Mutating a minibinder against a bacterial DUF5615 domain-containing protein

A loop tyrosine is the lone aromatic residue at this site on a bacterial DUF5615 domain-containing protein, set among aliphatic and acidic side chains. A 72-residue minibinder meets the site with its second helix. All structures and outcomes here are computed from models of the interface, not measured.

Target: MGRRRYLIDENTTPALGDQLRRRRPALEVVSVGDETAPPKGTCDPDILLWIETHGFTLVTRNRKSMPDHLHRHLGTGHHIPGILTVRPKAPLRGIVEDLLLIWELADANDYRDQIIHIPL

Starting binder: MTIEELTADYNRKMKIAAILYNIFDFLYEKAKKEGDKEGADFFGGLAEYVFVYMDVAFHRHQREHAELEAAQ

A model of the two together, with the target as the first chain:
């Protein structure tokens, strides 16, 4: 059973991943555009396929269109470990704390096929 | 385990967590009013921990409930 892994979308500050790794070195986080992650410009449906295939939880600012993309993804028989959407104007510290708490407290399936707004 | 037993256990845990959240949130607000930054950070952190615990427990319960229904 692996620990929860985070994919940060290209529109979220790189500092988020740096803070997560500094606070928890065992926490796996990559950003869109990294060598092991989807390239920048990858569309949301392809991001959902990628996180399903690789077992990642998406962290994104895209609250508007992501529910429709997820609905279509699920409707074709697919699943995801979860999507965490960042609330507008949320301070970085609050985002980091909740991602760390979720990483520590939630099993990999606890947010399956869900969109959760963070900070909680 | 029956669905009734699962739900009763969940409700008990959530009731206890709600009490703890209310205590920590009260102490957080009191620390803020008094200008106690260290206390506010401490109790705010505890309140957030309990809130995340409750959110995780809710989603876990929904999944476990569905799994138990499917097994019947």
């Amino acid at each position: 059973m692996g620990r929860r892994r985070y994919l940060i979308d290209e529109n979220t500050t790189p500092a988020l991943g740096d803070q997560l790794r500094r606070r928890r070195p065992a926490l796996e986080v990559v950003s869109v555009g990294d060598e092991t992650a989807p390239p920048k410009g990858t569309c949301d449906p392809d991001i959902l396929l990628w996180i399903e295939t690789h077992g990642f939880t998406l962290v994104t600012r895209n609250r508007k269109s992501m529910p429709d993309h997820l609905h279509r993804h699920l409707g074709t028989g697919h699943h995801i470990p979860g999507i965490l959407t960042v609330r507008p104007k949320a301070p970085l510290r609050g985002i980091v704390e909740d991602l760390l708490l979720i990483w520590e407290l939630a099993d990999a399936n606890d947010y399956r096929d869900q969109i959760i707004h963070i900070p909680l | 385990m029956t669905i009734e037993e699962l739900t009763a256990d969940y409700n008990r845990k959530m009731k206890i967590a709600a009490i703890l959240y209310n205590i920590f949130d009260f102490l957080y607000e009191k620390a803020k009013k008094e200008g106690d930054k260290e206390g506010a950070d401490f109790f705010g952190g505890l309140a957030e921990y309990v809130f995340v615990y409750m959110d995780v427990a809710f989603h876990r319960h929904q999944r476990e409930h569905a799994e138990l229904e499917a097994a019947q």

At the start, binder Y49, F51, V52 and V56 cover a nonpolar patch around target L101, L105 and L120. Binder D55 and H59 meet the tyrosine, Y111, while R60 and R63 pair with target D110.

The first candidate is V52F. If it were made, binding would probably be compromised. Binder V52 nestles against target L101, L105 and L120, and with phenylalanine the model cannot place the binder reliably. The ring is likely too large for that space.

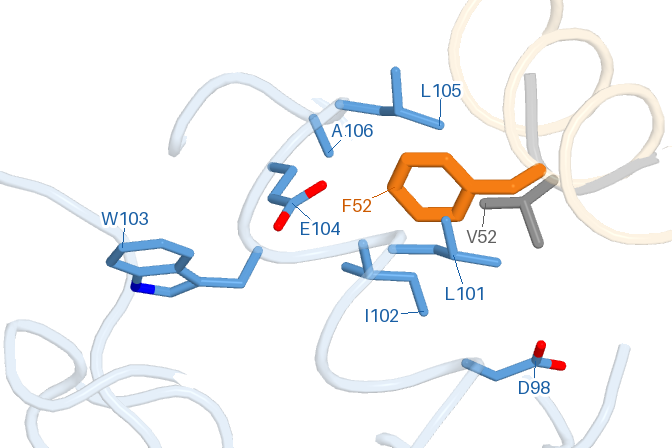
V52F laid onto the earlier pose, old side chain gray and new orange, with target D98 and L101 through A106 in blue. Each close-up shows one of several predicted models, with close polar atoms joined by dashes; the text counts only contacts that most of the models share.

By the model's reckoning, the V56K variant binds about as well as the best design so far. Binder V56 rests on target L105, A106 and D110, whereas the lysine finds no lasting partner and the binder sits differently. The contacts do not explain the tie, and valine stays.

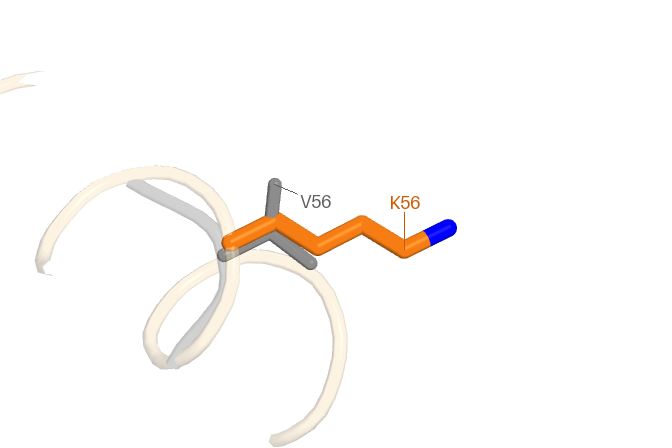
V56K, with the old binder laid onto the new pose and no target residue near enough to draw.

Carrying F51Y, the binder is predicted to attach more firmly. Both rings lie against target L120, so no new contact accounts for the gain. The hydroxyl may suit a partly exposed position while the ring preserves the packing. F51Y is carried forward.

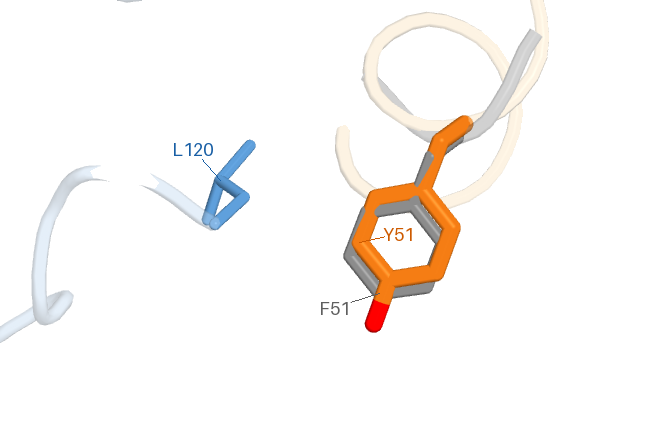
F51Y beside target L120.

Put simply, H59F is expected to make the binder stick far less tightly. Binder H59 lies against target Y111, Q114 and I116, and the variant has no dependable pose. This partly polar corner may need histidine's smaller ring or its nitrogens.

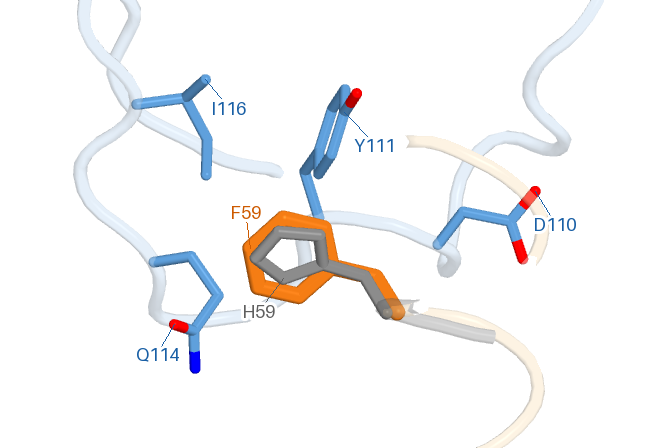
H59F laid onto the earlier pose, with target D110, Y111, Q114 and I116.

The calculations indicate that V56L strongly disfavors complex formation. In the best design so far, V56 touches target L105, A106, D110 and Y111, but leucine yields no convincing complex. Since lysine also fails to keep the original pose, there may be room only for a short side chain.

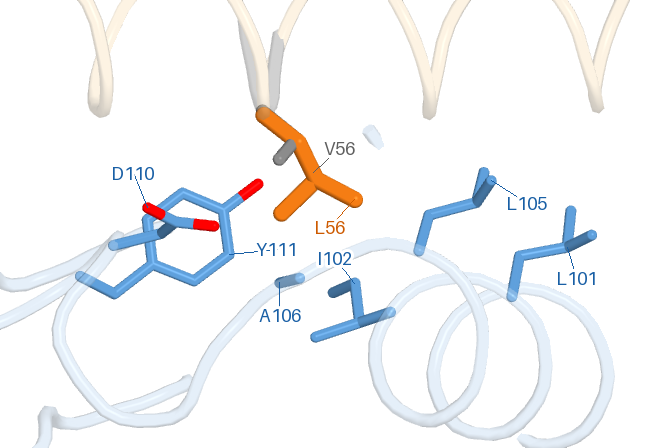
V56L laid onto the earlier pose, near target L105, A106, D110 and Y111.

Next is D55Y. Predicted verdict: a greatly impaired binder. Binder D55 hydrogen-bonds to target Y111 and leans on L120. With tyrosine the placement becomes uncertain, plausibly because a bulky ring cannot fit where a short polar group makes that bond.

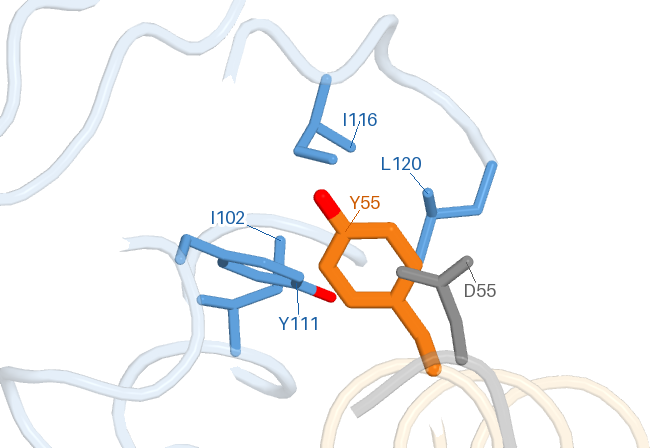
D55Y laid onto the earlier pose, with target I102, Y111, I116 and L120.

If D55S were made instead, binding would be expected to weaken. Serine only grazes target Y111 and L120, the hydrogen bond disappears, and binder V52 loses its contact with target I102. Serine seems too short to reach across.

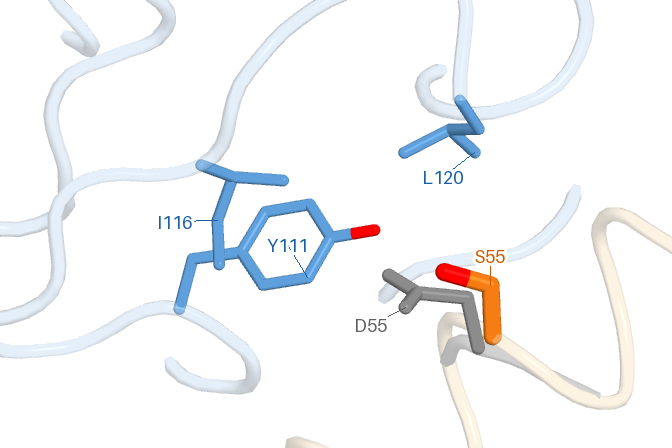
D55S with target Y111, I116 and L120.

The model rates Y53H a much weaker binder than the best design so far. Binder Y53, also in helix 2, merely brushes target L105, yet histidine leaves no trustworthy pose. So faint a contact does not explain the loss, though the tyrosine may support the binder's own fold.

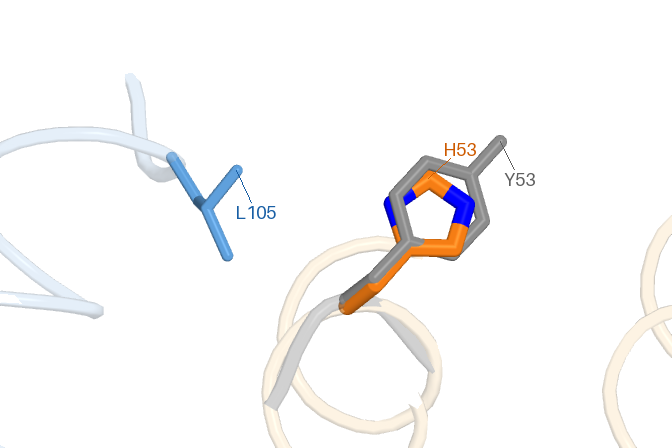
Y53H beside target L105.

With Y49V, the binder is modelled as attaching far less firmly. Binder Y49 spreads over target L101 and L105, and the valine variant cannot be positioned with confidence. A small, beta-branched side chain probably cannot cover those leucines, and it is also less suited to a helix.

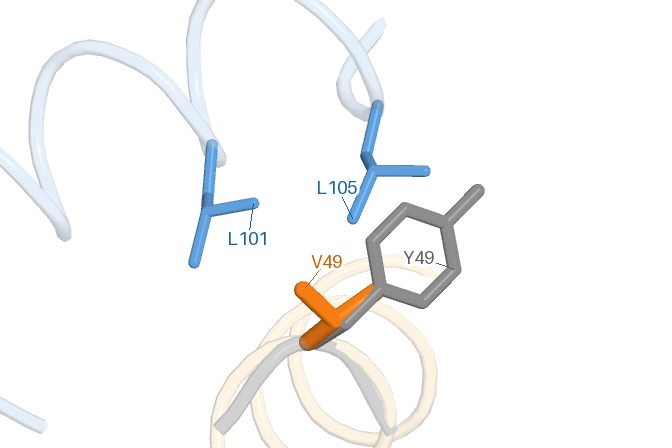
Y49V laid onto the earlier pose, with target L101 and L105.

In short, R60H loosens the predicted grip. Binder R60 forms a salt bridge with target D110 and a hydrogen bond to the backbone of L105. Histidine keeps neither, and the pose changes. Being shorter and mostly uncharged, it is presumably a poor partner for the aspartate.

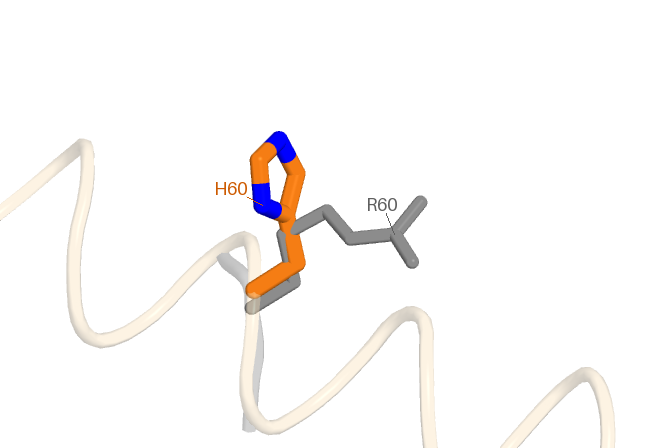
R60H, with the old binder laid onto the new pose and no target residue in drawing range.

According to the calculations, V52W disfavors the complex. Valine here fits among target L101, I102, L105 and L120, while tryptophan holds no stable contact in a repositioned binder. Together with V52F, this suggests the spot is too tight for aromatic rings.

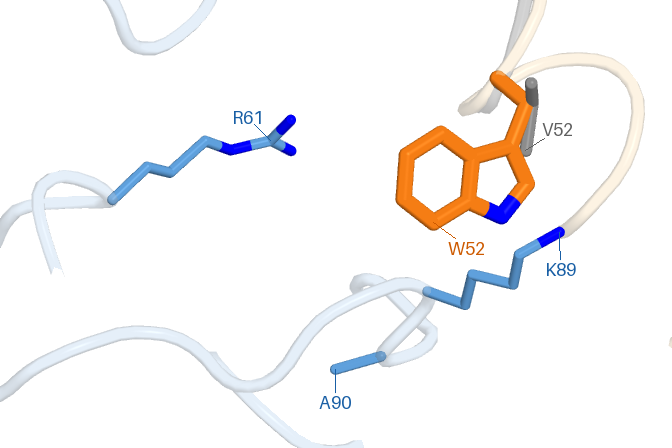
V52W, with the old binder laid onto the new pose, near target R61, K89 and A90.

The next candidate is A18N, in binder helix 1. Computed verdict: severely impaired. A18 has no persistent contact with the target, so the interface offers no reason why the variant lacks a credible pose. Asparagine might disturb the helix or its packing within the binder.

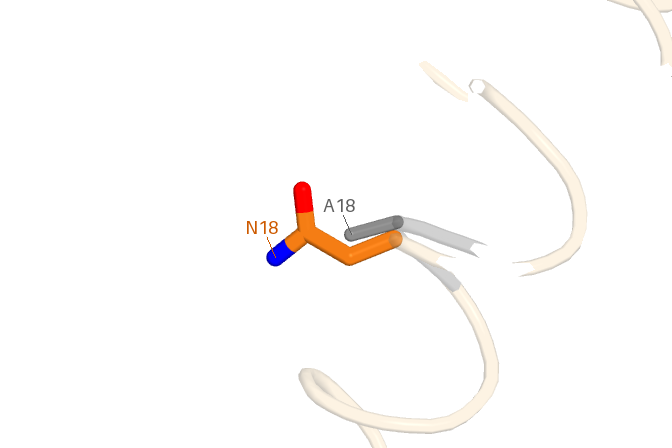
A18N, with no target residue close enough to show.

Were R63K made, binding would probably suffer, the model predicts. Binder R63 lies along target N109, hydrogen-bonds to its backbone and forms a salt bridge with D110. Lysine loses these contacts and the binder shifts. Charge alone appears insufficient without arginine's broad, hydrogen-bonding guanidinium group.

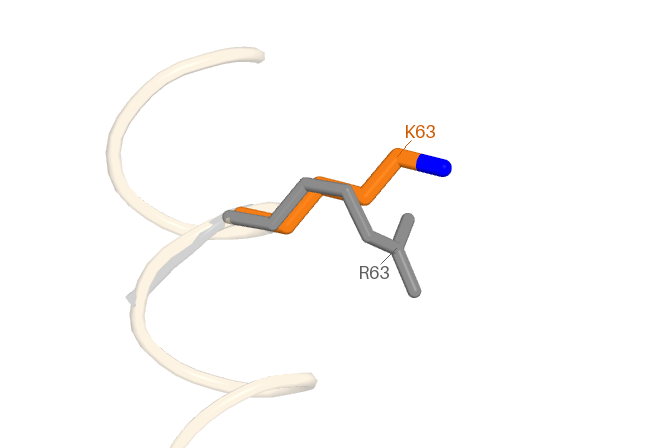
R63K, with the old binder laid onto the new pose and no target residue near enough to show.

By the model's estimate, D55E is a far weaker binder than the best design so far. Aspartate's hold on target Y111 and L120 gives way to an unresolved pose. The charge is unchanged, so the extra methylene is the likely problem, pushing the carboxylate out of position.

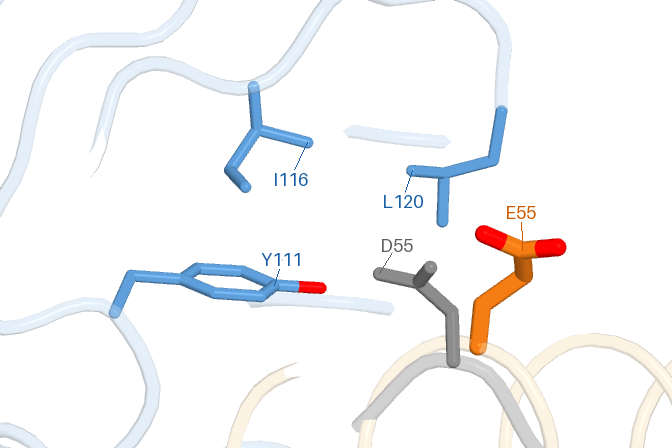
D55E with target Y111, I116 and L120.

Bearing R60K, the binder is expected to attach less firmly. It adopts another pose, without arginine's links to target D110 and the L105 backbone. With both histidine and lysine falling short, this position seems to depend on arginine's reach and hydrogen-bonding geometry.

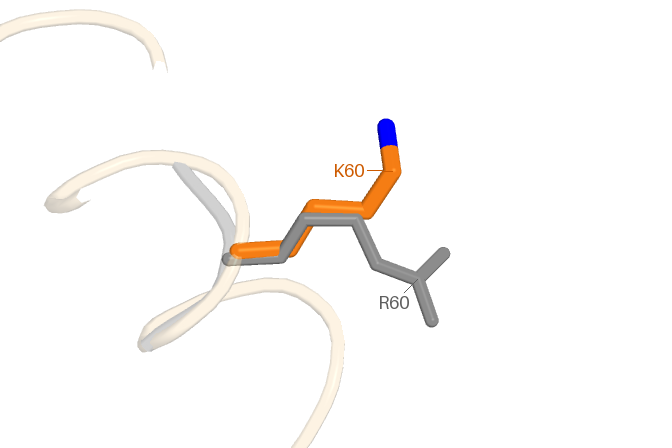
R60K, with the old binder laid onto the new pose and no target residue close enough to draw.

Simply put, D55N makes the modelled binder stick more tightly. Asparagine keeps both the hydrogen bond to target Y111 and the contact with L120. Unlike serine, glutamate or tyrosine, it matches aspartate's size, and shedding a negative charge may help against an acidic site. D55N joins F51Y.

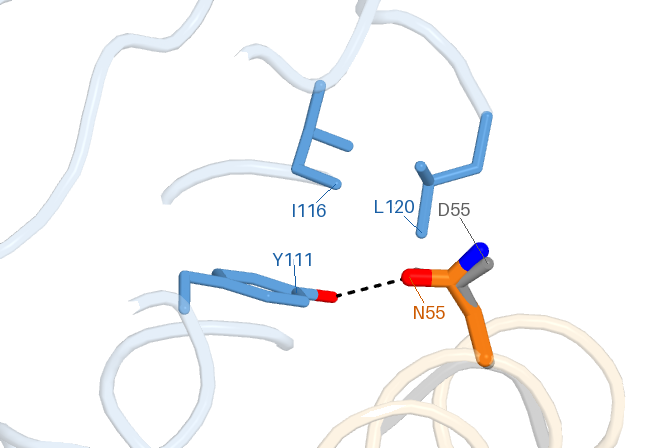
D55N with target Y111, I116 and L120.

The calculations indicate that E48R, in binder helix 2, favors complex formation. E48 touches target L101 but sits near the like charge of D98. Arginine keeps the L101 contact, forms a salt bridge with D98 and hydrogen-bonds to the backbone of target L120. Turning repulsion into attraction likely explains the gain, and E48R is kept.

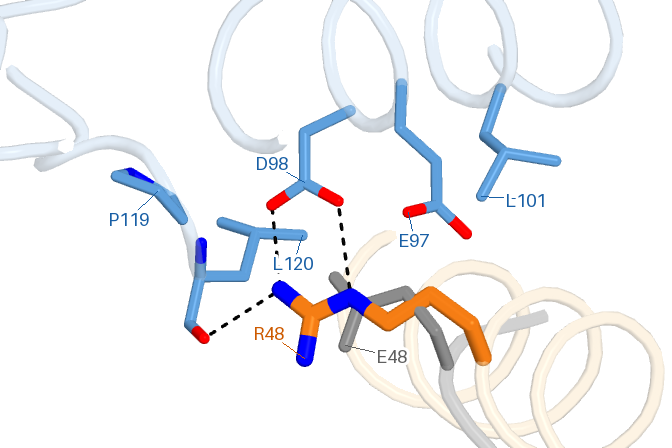
E48R with target E97, D98, L101, P119 and L120.

Candidate D41E lies earlier in the same helix. Predicted verdict: an equivalent binder. D41 makes no sustained contact, and glutamate only skims target R93, apparently too lightly to matter. The mutation is not kept.

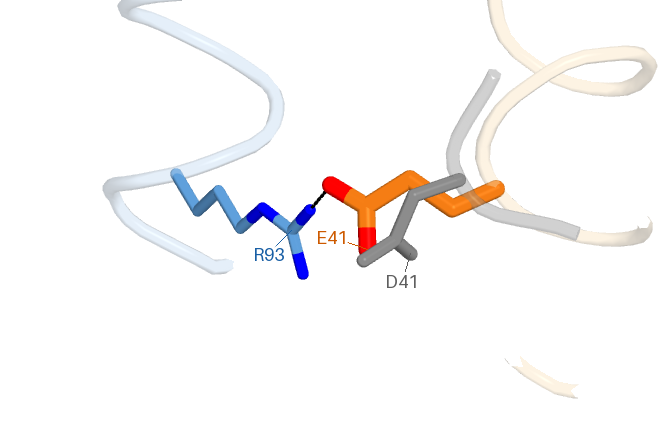
D41E beside target R93.

The best design overall is E48R/F51Y/D55N. It has a confidently modelled interface and is predicted to bind far better than the start.

Final binder: MTIEELTADYNRKMKIAAILYNIFDFLYEKAKKEGDKEGADFFGGLARYVYVYMNVAFHRHQREHAELEAAQ

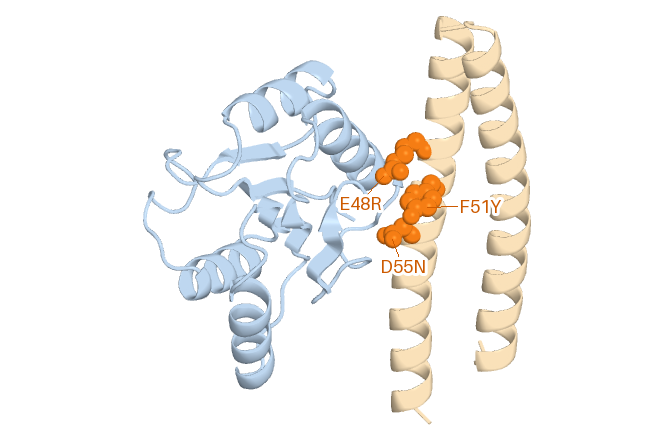
The final complex, target pale blue and binder pale orange, with the E48R/F51Y/D55N side chains as orange spheres.

For this target, the predictions favor a helix with a closely fitted nonpolar middle and arginines toward each end. Compact valines at binder positions 52 and 56 fill the surface around target L105, with tyrosines at 49 and 51 covering target L101, L105 and L120. Target Y111 is best met by a neutral, aspartate-sized asparagine at 55 and a histidine at 59. Arginine at 48 pairs with target D98, and arginines at 60 and 63 with D110.

The predictions argue against aromatic rings at 52, leucine at 56, a longer or shorter side chain at 55, phenylalanine at 59, an acid facing target D98, and substitutes for the arginines at 60 and 63, even lysine. They also favor keeping the large ring at binder position 49, and leaving A18 and Y53 alone despite their having little or no contact with the target.